Target, a DUF6233 domain-containing protein from Streptomyces: MPEVQWRIQYGIGAVRRPVMVHTGDCSMGMARSRPTSREQAVQALTQGVEACPICRADSGLGMLEA

Starting antibody Fv, with heavy (HC) and light (LC) chains each numbered sequentially: VH: EVQLVQSGAEVKKPGSSVKVSCKASGYTSTINLYHWVRQAPGQGLEWIGYIISRIGETKYAQKFQGRVTLTSDKSTSTAYMELSSLRSEDTAVYYCARHEIPGSPIVVWGQGTTVTVSS VL: DIQMTQSPSSLSASVGDRVTITCRASEHIEVWLSWYQQKPGKVPKLLIYNADILEEGVPSRFSGSGSGTDFTLTISSLQPEDVATYYCQHSKNLPLTFGQGTRLEIK

Predicted complex (target, then binder):
């Protein structure tokens, strides 16, 4: 099982900008991502950071309605 | 297009409870998180908590833990905030706020509900 | 909890002036900072998120900058309709907290 449930991927540059939220086991963007808490992952999505279309972290966080 | 409509003003006595509703309309959004924020007269904004309506997950600021309960009714697209053991310092305008679109920073605010606590 | 301190608490400026409002976080919050505008008698409105991204529909005279602990909201040329109280708010962790607000008036 993954030790980390959520990760935030950051962009390239001096100011590390959050660009995507992933589940902890998602392989996309691993080189520039950091573990994060459930609360921070939720807040990132509420602040305009996108959920990875592959791992669907928004669905995993329970934030999607049908 | 997207609106949050809150219930009307309330006048309450100390020690009682208030329940404010926040009805969403015009949404096709998949994000279902409601924030609650209050503003005392002449004061700044204070975060109370949030609820993720689909799963009922709540988080509260510690100041309100034990006195606030956030609930939601998915069938009516309505979120509720109940605050108990009211004190005069709870006199404020209470706002709900919600996202419109996943991956969008747009936060829609309700019109506010004035709660006045007086003897 | 992370405390947000705004400066100044109030200011008066003339139409056309460049206005700068600052916000300092008590801990590093990366870029997890938003700016809100609240006009008299109105609900708060989001202006800037992630420190420097302009919300859709917000006039381009508004801009944000900063990361870490020090953040700035700038109005490049003040307009009469910009009379409002401005709040910064962090979303690094819970609880979310707001700055105390900056009242902006026209001379």
């Amino acid at each position: 099982m993954p030790e980390v449930q959520w990760r935030i991927q950051y962009g390239i540059g001096a100011v590390r900008r959050p660009v995507m939220v992933h589940t902890g086991d998602c392989s996309m963007g691993m080189a520039r991502s950091r573990p994060t808490s459930r609360e921070q992952a939720v807040q990132a999505l509420t602040q305009g950071v996108e959920a990875c279309p592959i791992c669907r972290a928004d669905s995993g966080l329970g934030m999607l309605e049908a | 297009e997207v609106q949050l409509v809150q219930s009307g003003a309330e006048v309450k006595k100390p020690g009682s409870s208030v329940k404010v509703s926040c009805k969403a309309s015009g949404y096709t959004s998949t994000i279902n998180l409601y924030h609650w924020v209050r503003q005392a007269p002449g004061q700044g904004l204070e975060w109370i908590g949030y609820i993720i309506s689909r799963i009922g997950e709540t988080k509260y600021a510690q100041k309100f833990q034990g006195r606030v309960t956030l609930t939601s009714d998915k069938s009516t697209s309505t979120a509720y905030m109940e605050l108990s053991s009211l004190r005069s310092e709870d006199t404020a305008v209470y706002y709900c706020a919600r996202h419109e679109i996943p991956g969008s920073p747009i936060v829609v605010w309700g019109q506010g509900t004035t709660v006045t606590v007086s003897s | 909890d992370i405390q947000m301190t705004q400066s100044p608490s109030s200011l008066s400026a003339s139409v056309g002036d460049r206005v700068t409002i600052t916000c300092r976080a008590s801990e590093h919050i990366e870029v997890w900072l938003s700016w809100y505008q609240q006009k008299p008698g109105k609900v708060p409105k989001l202006l800037i998120y992630n420190a420097d991204i302009l919300e859709e529909g917000v006039p381009s005279r508004f801009s944000g900058s900063g990361s870490g602990t020090d953040f700035t909201l700038t109005i490049s040329s003040l307009q009469p309709e910009d009379v409002a109280t401005y709040y910064c708010q962090h979303s690094k962790n819970l609880p979310l907290t707001f700055g105390q607000g900056t009242r902006l008036e026209i001379k």

All structures and outcomes below were predicted computationally and were not tested by experiment.

## Candidate 1: LC D52G

LC Asp52, in CDR-L2, formed a salt bridge with target Arg17. When D52G was introduced into the starting design, the first parent, predicted binding held steady. Glycine only grazed Arg17, which suggested that the bridge was dispensable. The swap was not kept.

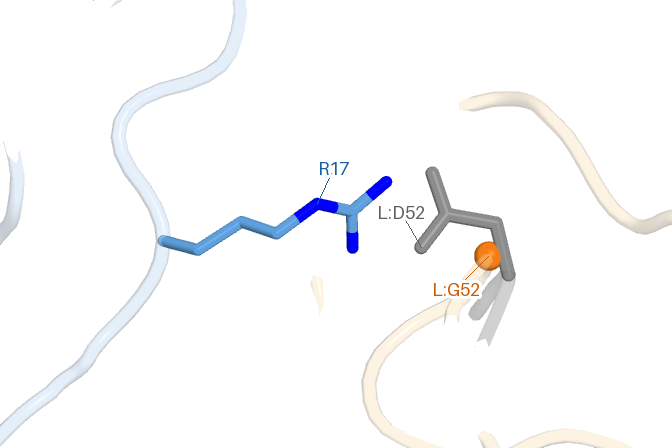
LC D52G beside target Arg17, with the old side chain gray, the new one orange and target residues blue. Each close-up shows one of several predicted models, with close polar atoms joined by dashes; the discussion ignores those that don't recur across predictions.

## Candidate 2: LC S91E

LC Ser91, in CDR-L3, rested against target Gln47. The S91E swap seemed to hurt modelled binding badly and was dropped. No reliable pose emerged, but a long, charged glutamate probably did not fit where serine had sat.

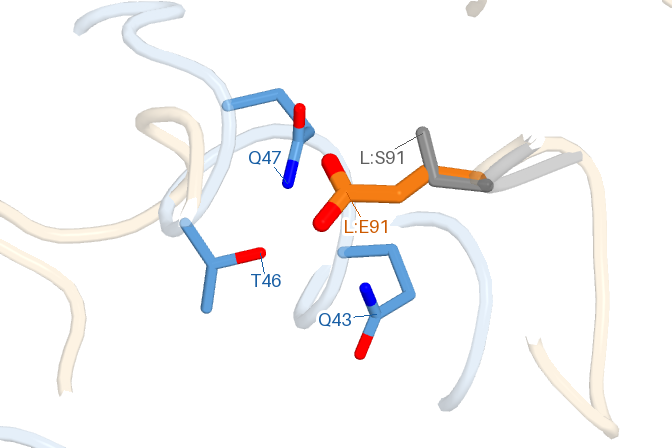
LC S91E laid onto the parent's pose, with target Gln43, Thr46 and Gln47.

## Candidate 3: HC Y50L+I55M

In CDR-H2, HC Tyr50 lay against target Val42 and HC Ile55 against target Gly62. The Y50L+I55M variant was predicted to engage the target less strongly than the parent and was discarded. Its placement was uncertain, so contacts could not show which swap mattered.

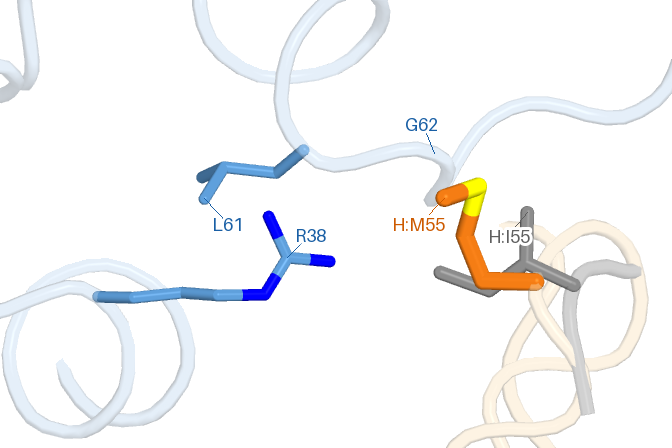
HC I55M with target Arg38, Leu61 and Gly62.

## Candidate 4: HC S29M + LC W32V

HC Ser29, in CDR-H1, grazed target Glu65, while LC Trp32, in CDR-L1, covered target Ile8, Pro18, Ala44 and Val49. When both swaps were introduced, predicted binding declined, and the parent stayed. The pose was unresolved. Valine was probably too small for that hydrophobic patch, though neither swap was tried alone.

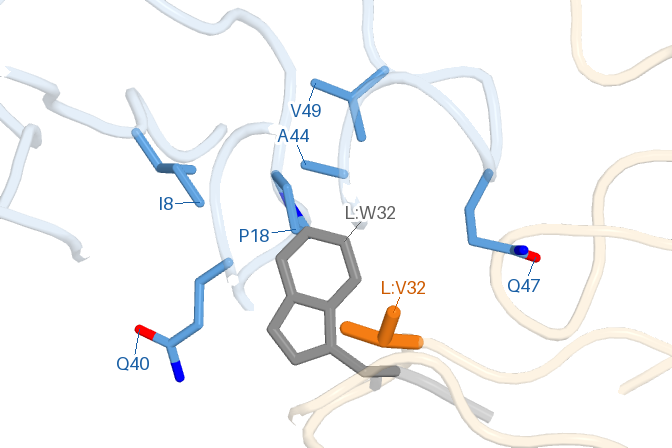
LC W32V with target Ile8, Pro18, Ala44 and Val49.

## Candidate 5: LC S34D

LC Ser34, in CDR-L1, hydrogen-bonded to target Gln47. S34D appeared to hurt computed binding and was rejected. The candidate had no dependable pose, perhaps because burying a carboxylate in place of a neutral hydroxyl was costly.

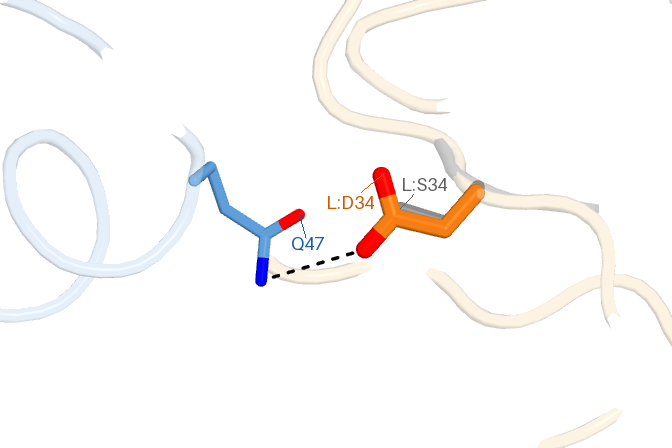
LC S34D with target Gln47.

## Candidate 6: HC I101K+I106L

HC Ile101 and Ile106, in CDR-H3, made no consistent contact with the target. The I101K+I106L variant was predicted to bind more strongly and became the parent. Neither new residue made a lasting contact either, so the interface did not explain the gain, and neither swap could be credited alone.

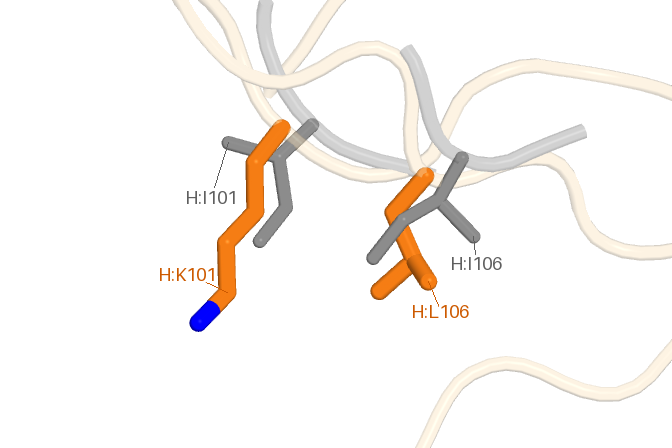
HC I101K+I106L, with no target residue near enough to draw.

## Candidate 7: LC L94P

LC Leu94, in CDR-L3, leaned on target Glu39 and Gln43. When L94P was introduced, predicted binding improved greatly, and this candidate became the parent.

Proline retained the Glu39 contact, and LC Ser91 gained a hydrogen bond to target Gln47. HC Tyr50, His99 and Pro105 lost interactions with target Val42, Thr46 and Gly48, respectively. Because proline restricts the backbone, it may have held CDR-L3 in a shape suited to the target helix.

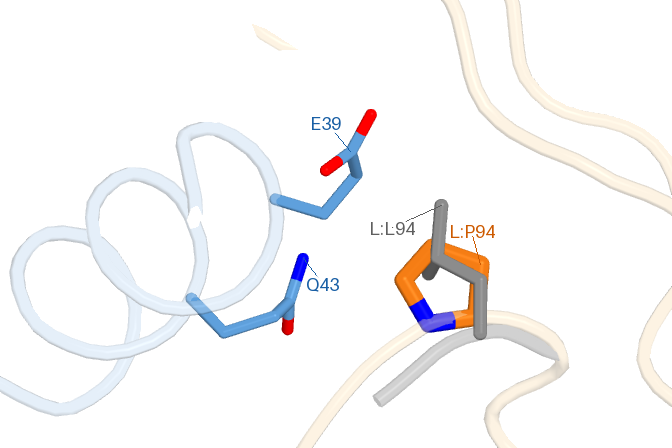
LC L94P with target Glu39 and Gln43.

## Candidate 8: HC Y50T + LC E30N

HC Tyr50 now only brushed target Val42 and Gln43, and LC Glu30, in CDR-L1, hydrogen-bonded to target Tyr10. The paired swaps seemed to hurt modelled binding severely and were dropped. No trustworthy pose was found. Losing the aromatic ring, the charged hydrogen-bond acceptor or both could have been responsible.

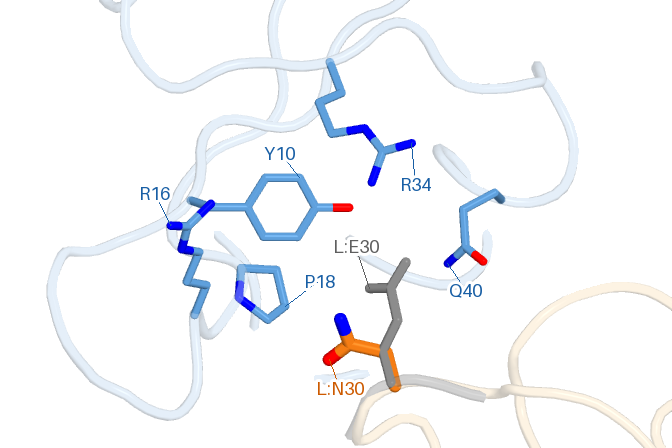
LC E30N with target Tyr10, Arg16, Pro18, Arg34 and Gln40.

## Candidate 9: HC S29P+L33S

In CDR-H1, HC Ser29 lightly touched target Glu65, and HC Leu33 skimmed target Val42, Thr46 and Met63. The S29P+L33S variant was predicted to engage the target far less strongly than the parent and was discarded.

HC Pro29 still grazed Glu65, but HC Ser33 reached only Thr46. Among other shifts, LC Asn50 lost its hydrogen bonds to target Arg17 and Gln47. Serine may have left a nonpolar surface poorly covered, or proline may have distorted the loop.

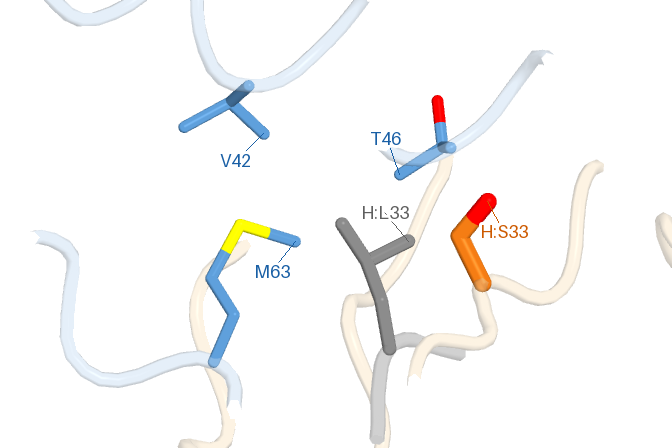
HC L33S with target Val42, Thr46 and Met63.

## Candidate 10: HC S104R

HC Ser104, in CDR-H3, made glancing contact with target Thr46, Gln47 and Gly48. With S104R in place, predicted binding held steady, and the parent was retained. Arginine merely brushed Gly48, apparently finding no partner for its charge.

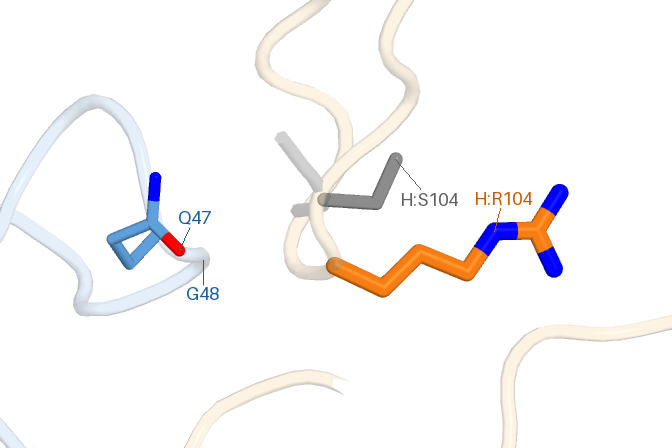
HC S104R with target Gln47 and Gly48.

## Candidate 11: HC P105N + LC K92Y

HC Pro105, in CDR-H3, sat against target Gln47, and LC Lys92, in CDR-L3, against target Gln40. The swaps seemed to do nothing for computed binding and were not kept. Both new residues held the same partners, which suggested tolerant positions. HC Arg54 and His99 gained hydrogen bonds to the target backbone without evident benefit.

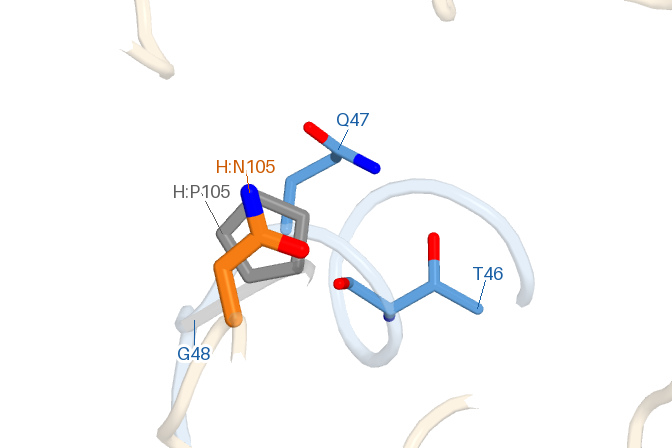
HC P105N with target Thr46, Gln47 and Gly48.

## Candidate 12: HC Y50L

HC Tyr50, in light contact with target Val42 and Gln43, was swapped alone this time. The Y50L variant engaged the target far less strongly than the parent in the prediction and was rejected.

Leucine grazed only Gln43. HC Ile52 lost its packing against target Met63, and LC Ser91 its hydrogen bond to target Gln47. All three candidates lacking this tyrosine had fared worse, so its ring may have braced neighboring interface residues.

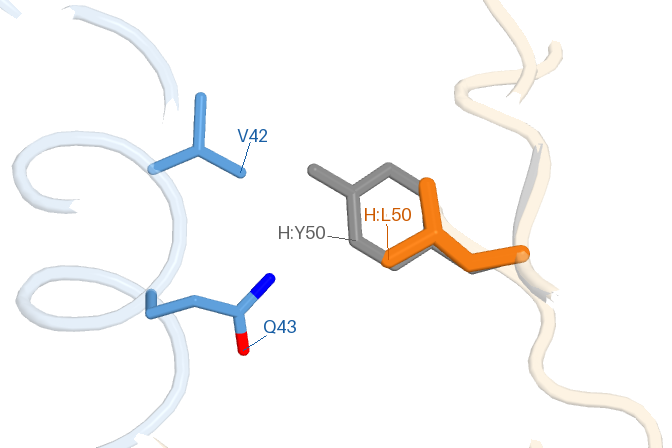
HC Y50L with target Val42 and Gln43.

## Candidate 13: LC K92Q

LC Lys92 lay against target Gln40. When K92Q was introduced, expected binding stayed level, and the parent was unchanged. Glutamine skimmed target Gln40 and Gln43, while LC Trp32 gained contact with Gln40. As with the earlier tyrosine swap, the positive charge appeared unnecessary.

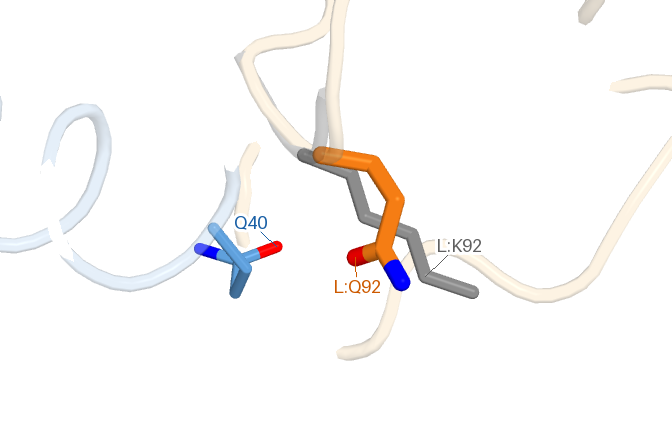
LC K92Q with target Gln40.

## Candidate 14: HC G103M

HC Gly103, in CDR-H3, just reached target Gly48. G103M seemed to make no difference to modelled binding and was not carried forward. Methionine settled against target Glu50, but a nonpolar side chain probably gained little from a charged loop residue.

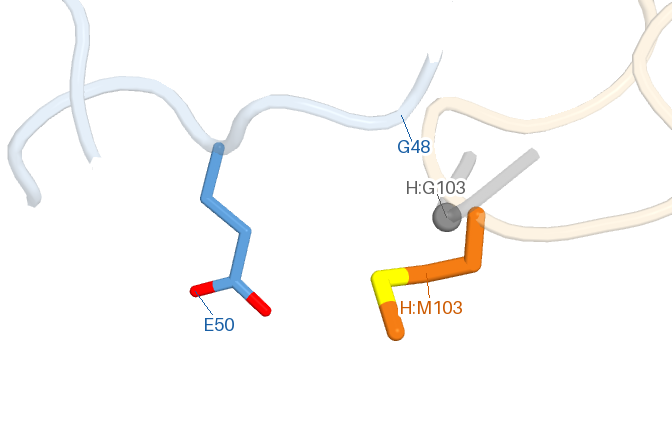
HC G103M with target Gly48 and Glu50.

## Candidate 15: HC L33F

HC Leu33 loosely touched target Val42, Thr46 and Met63. The L33F variant was predicted to bind less strongly than the parent and was dropped. Phenylalanine pressed more closely on all three, yet LC Ser91 lost its hydrogen bond to target Gln47. The larger ring may have improved local packing at the expense of the overall fit.

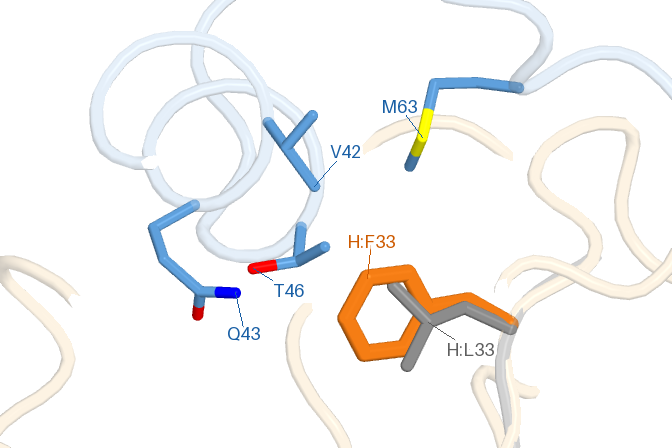
HC L33F with target Val42, Gln43, Thr46 and Met63.

## Candidate 16: HC I31A

HC Ile31, in CDR-H1, rested on target Met63. When I31A was introduced, predicted binding improved, and the candidate became the parent.

Alanine only grazed target Glu65. However, HC Pro102 gained packing against target Leu45 and Asp58, and HC His99 regained its hydrogen bond to the target Thr46 backbone. Losses included the backbone hydrogen bond between HC Asn32 and target Met63. The smaller side chain may have let CDR-H3 settle closer to the target.

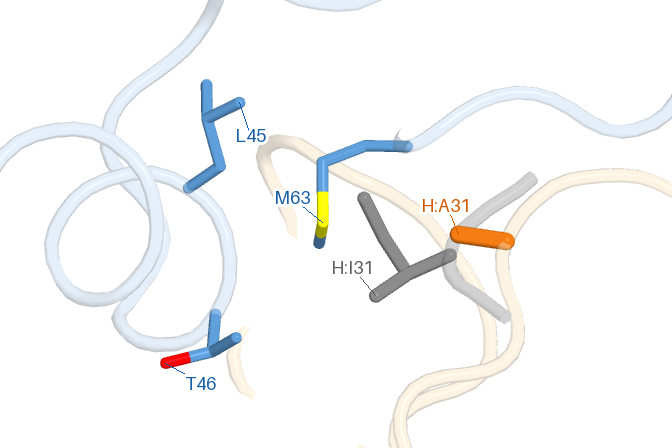
HC I31A with target Leu45, Thr46 and Met63.

## Candidate 17: HC L33W+P102V

HC Leu33 now sat against target Met63, and HC Pro102 against target Leu45, Asp58 and Met63. L33W+P102V seemed to hurt computed binding greatly and was discarded. The complex could not be placed reliably. Tryptophan may have crowded the site, or valine may have reshaped CDR-H3.

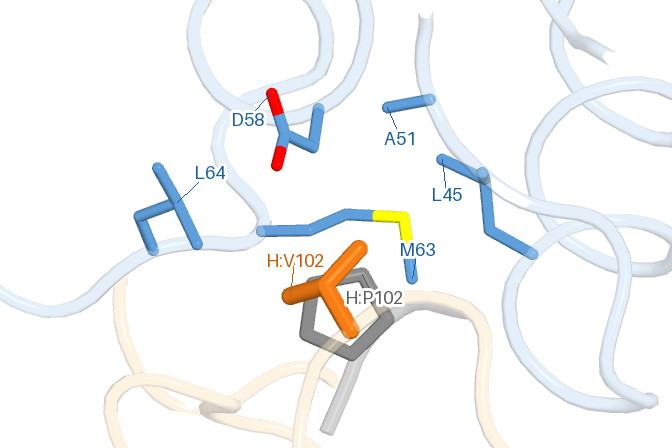
HC P102V with target Leu45, Ala51, Asp58, Met63 and Leu64.

## The final design

Candidate 16 was the best overall, carrying HC I31A+I101K+I106L and LC L94P. It had a confidently modelled interface and was predicted to bind far better than the starting design.

Final sequence: VH: EVQLVQSGAEVKKPGSSVKVSCKASGYTSTANLYHWVRQAPGQGLEWIGYIISRIGETKYAQKFQGRVTLTSDKSTSTAYMELSSLRSEDTAVYYCARHEKPGSPLVVWGQGTTVTVSS VL: DIQMTQSPSSLSASVGDRVTITCRASEHIEVWLSWYQQKPGKVPKLLIYNADILEEGVPSRFSGSGSGTDFTLTISSLQPEDVATYYCQHSKNPPLTFGQGTRLEIK

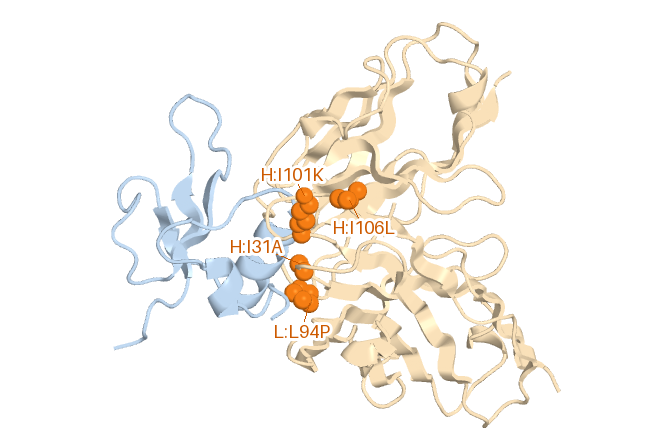
The final complex, with the target pale blue, the binder pale orange and side chains that differ from the start as orange spheres.

## What the predictions favored

On the light chain, the predictions favored a large aromatic at LC 32 over target Ile8, Pro18, Ala44 and Val49, small neutral serines at LC 34 and 91 beside target Gln47, and proline at LC 94 against target Glu39. LC Glu30 kept its hydrogen bond to target Tyr10, though its contribution was never isolated.

On the heavy chain, they favored tyrosine at HC 50, a mid-sized leucine at HC 33 against target Met63, and a small alanine at HC 31, with HC Pro102 meeting target Leu45 and Asp58. HC Lys101 and Leu106 were favored as a pair. HC Ile52 covered target Val42 and Met63, and HC Glu57 and Lys59 formed salt bridges with target Arg38 and Glu39, but these three were never varied.

The swaps tried at LC 52, LC 92 and HC 103 to 105 made little predicted difference. The changes to avoid were acidic residues at LC 34 or 91, smaller replacements for HC Tyr50 and extra bulk at HC 33. Shrinking HC Leu33 or LC Trp32 also looked unfavorable, on the evidence of paired swaps only.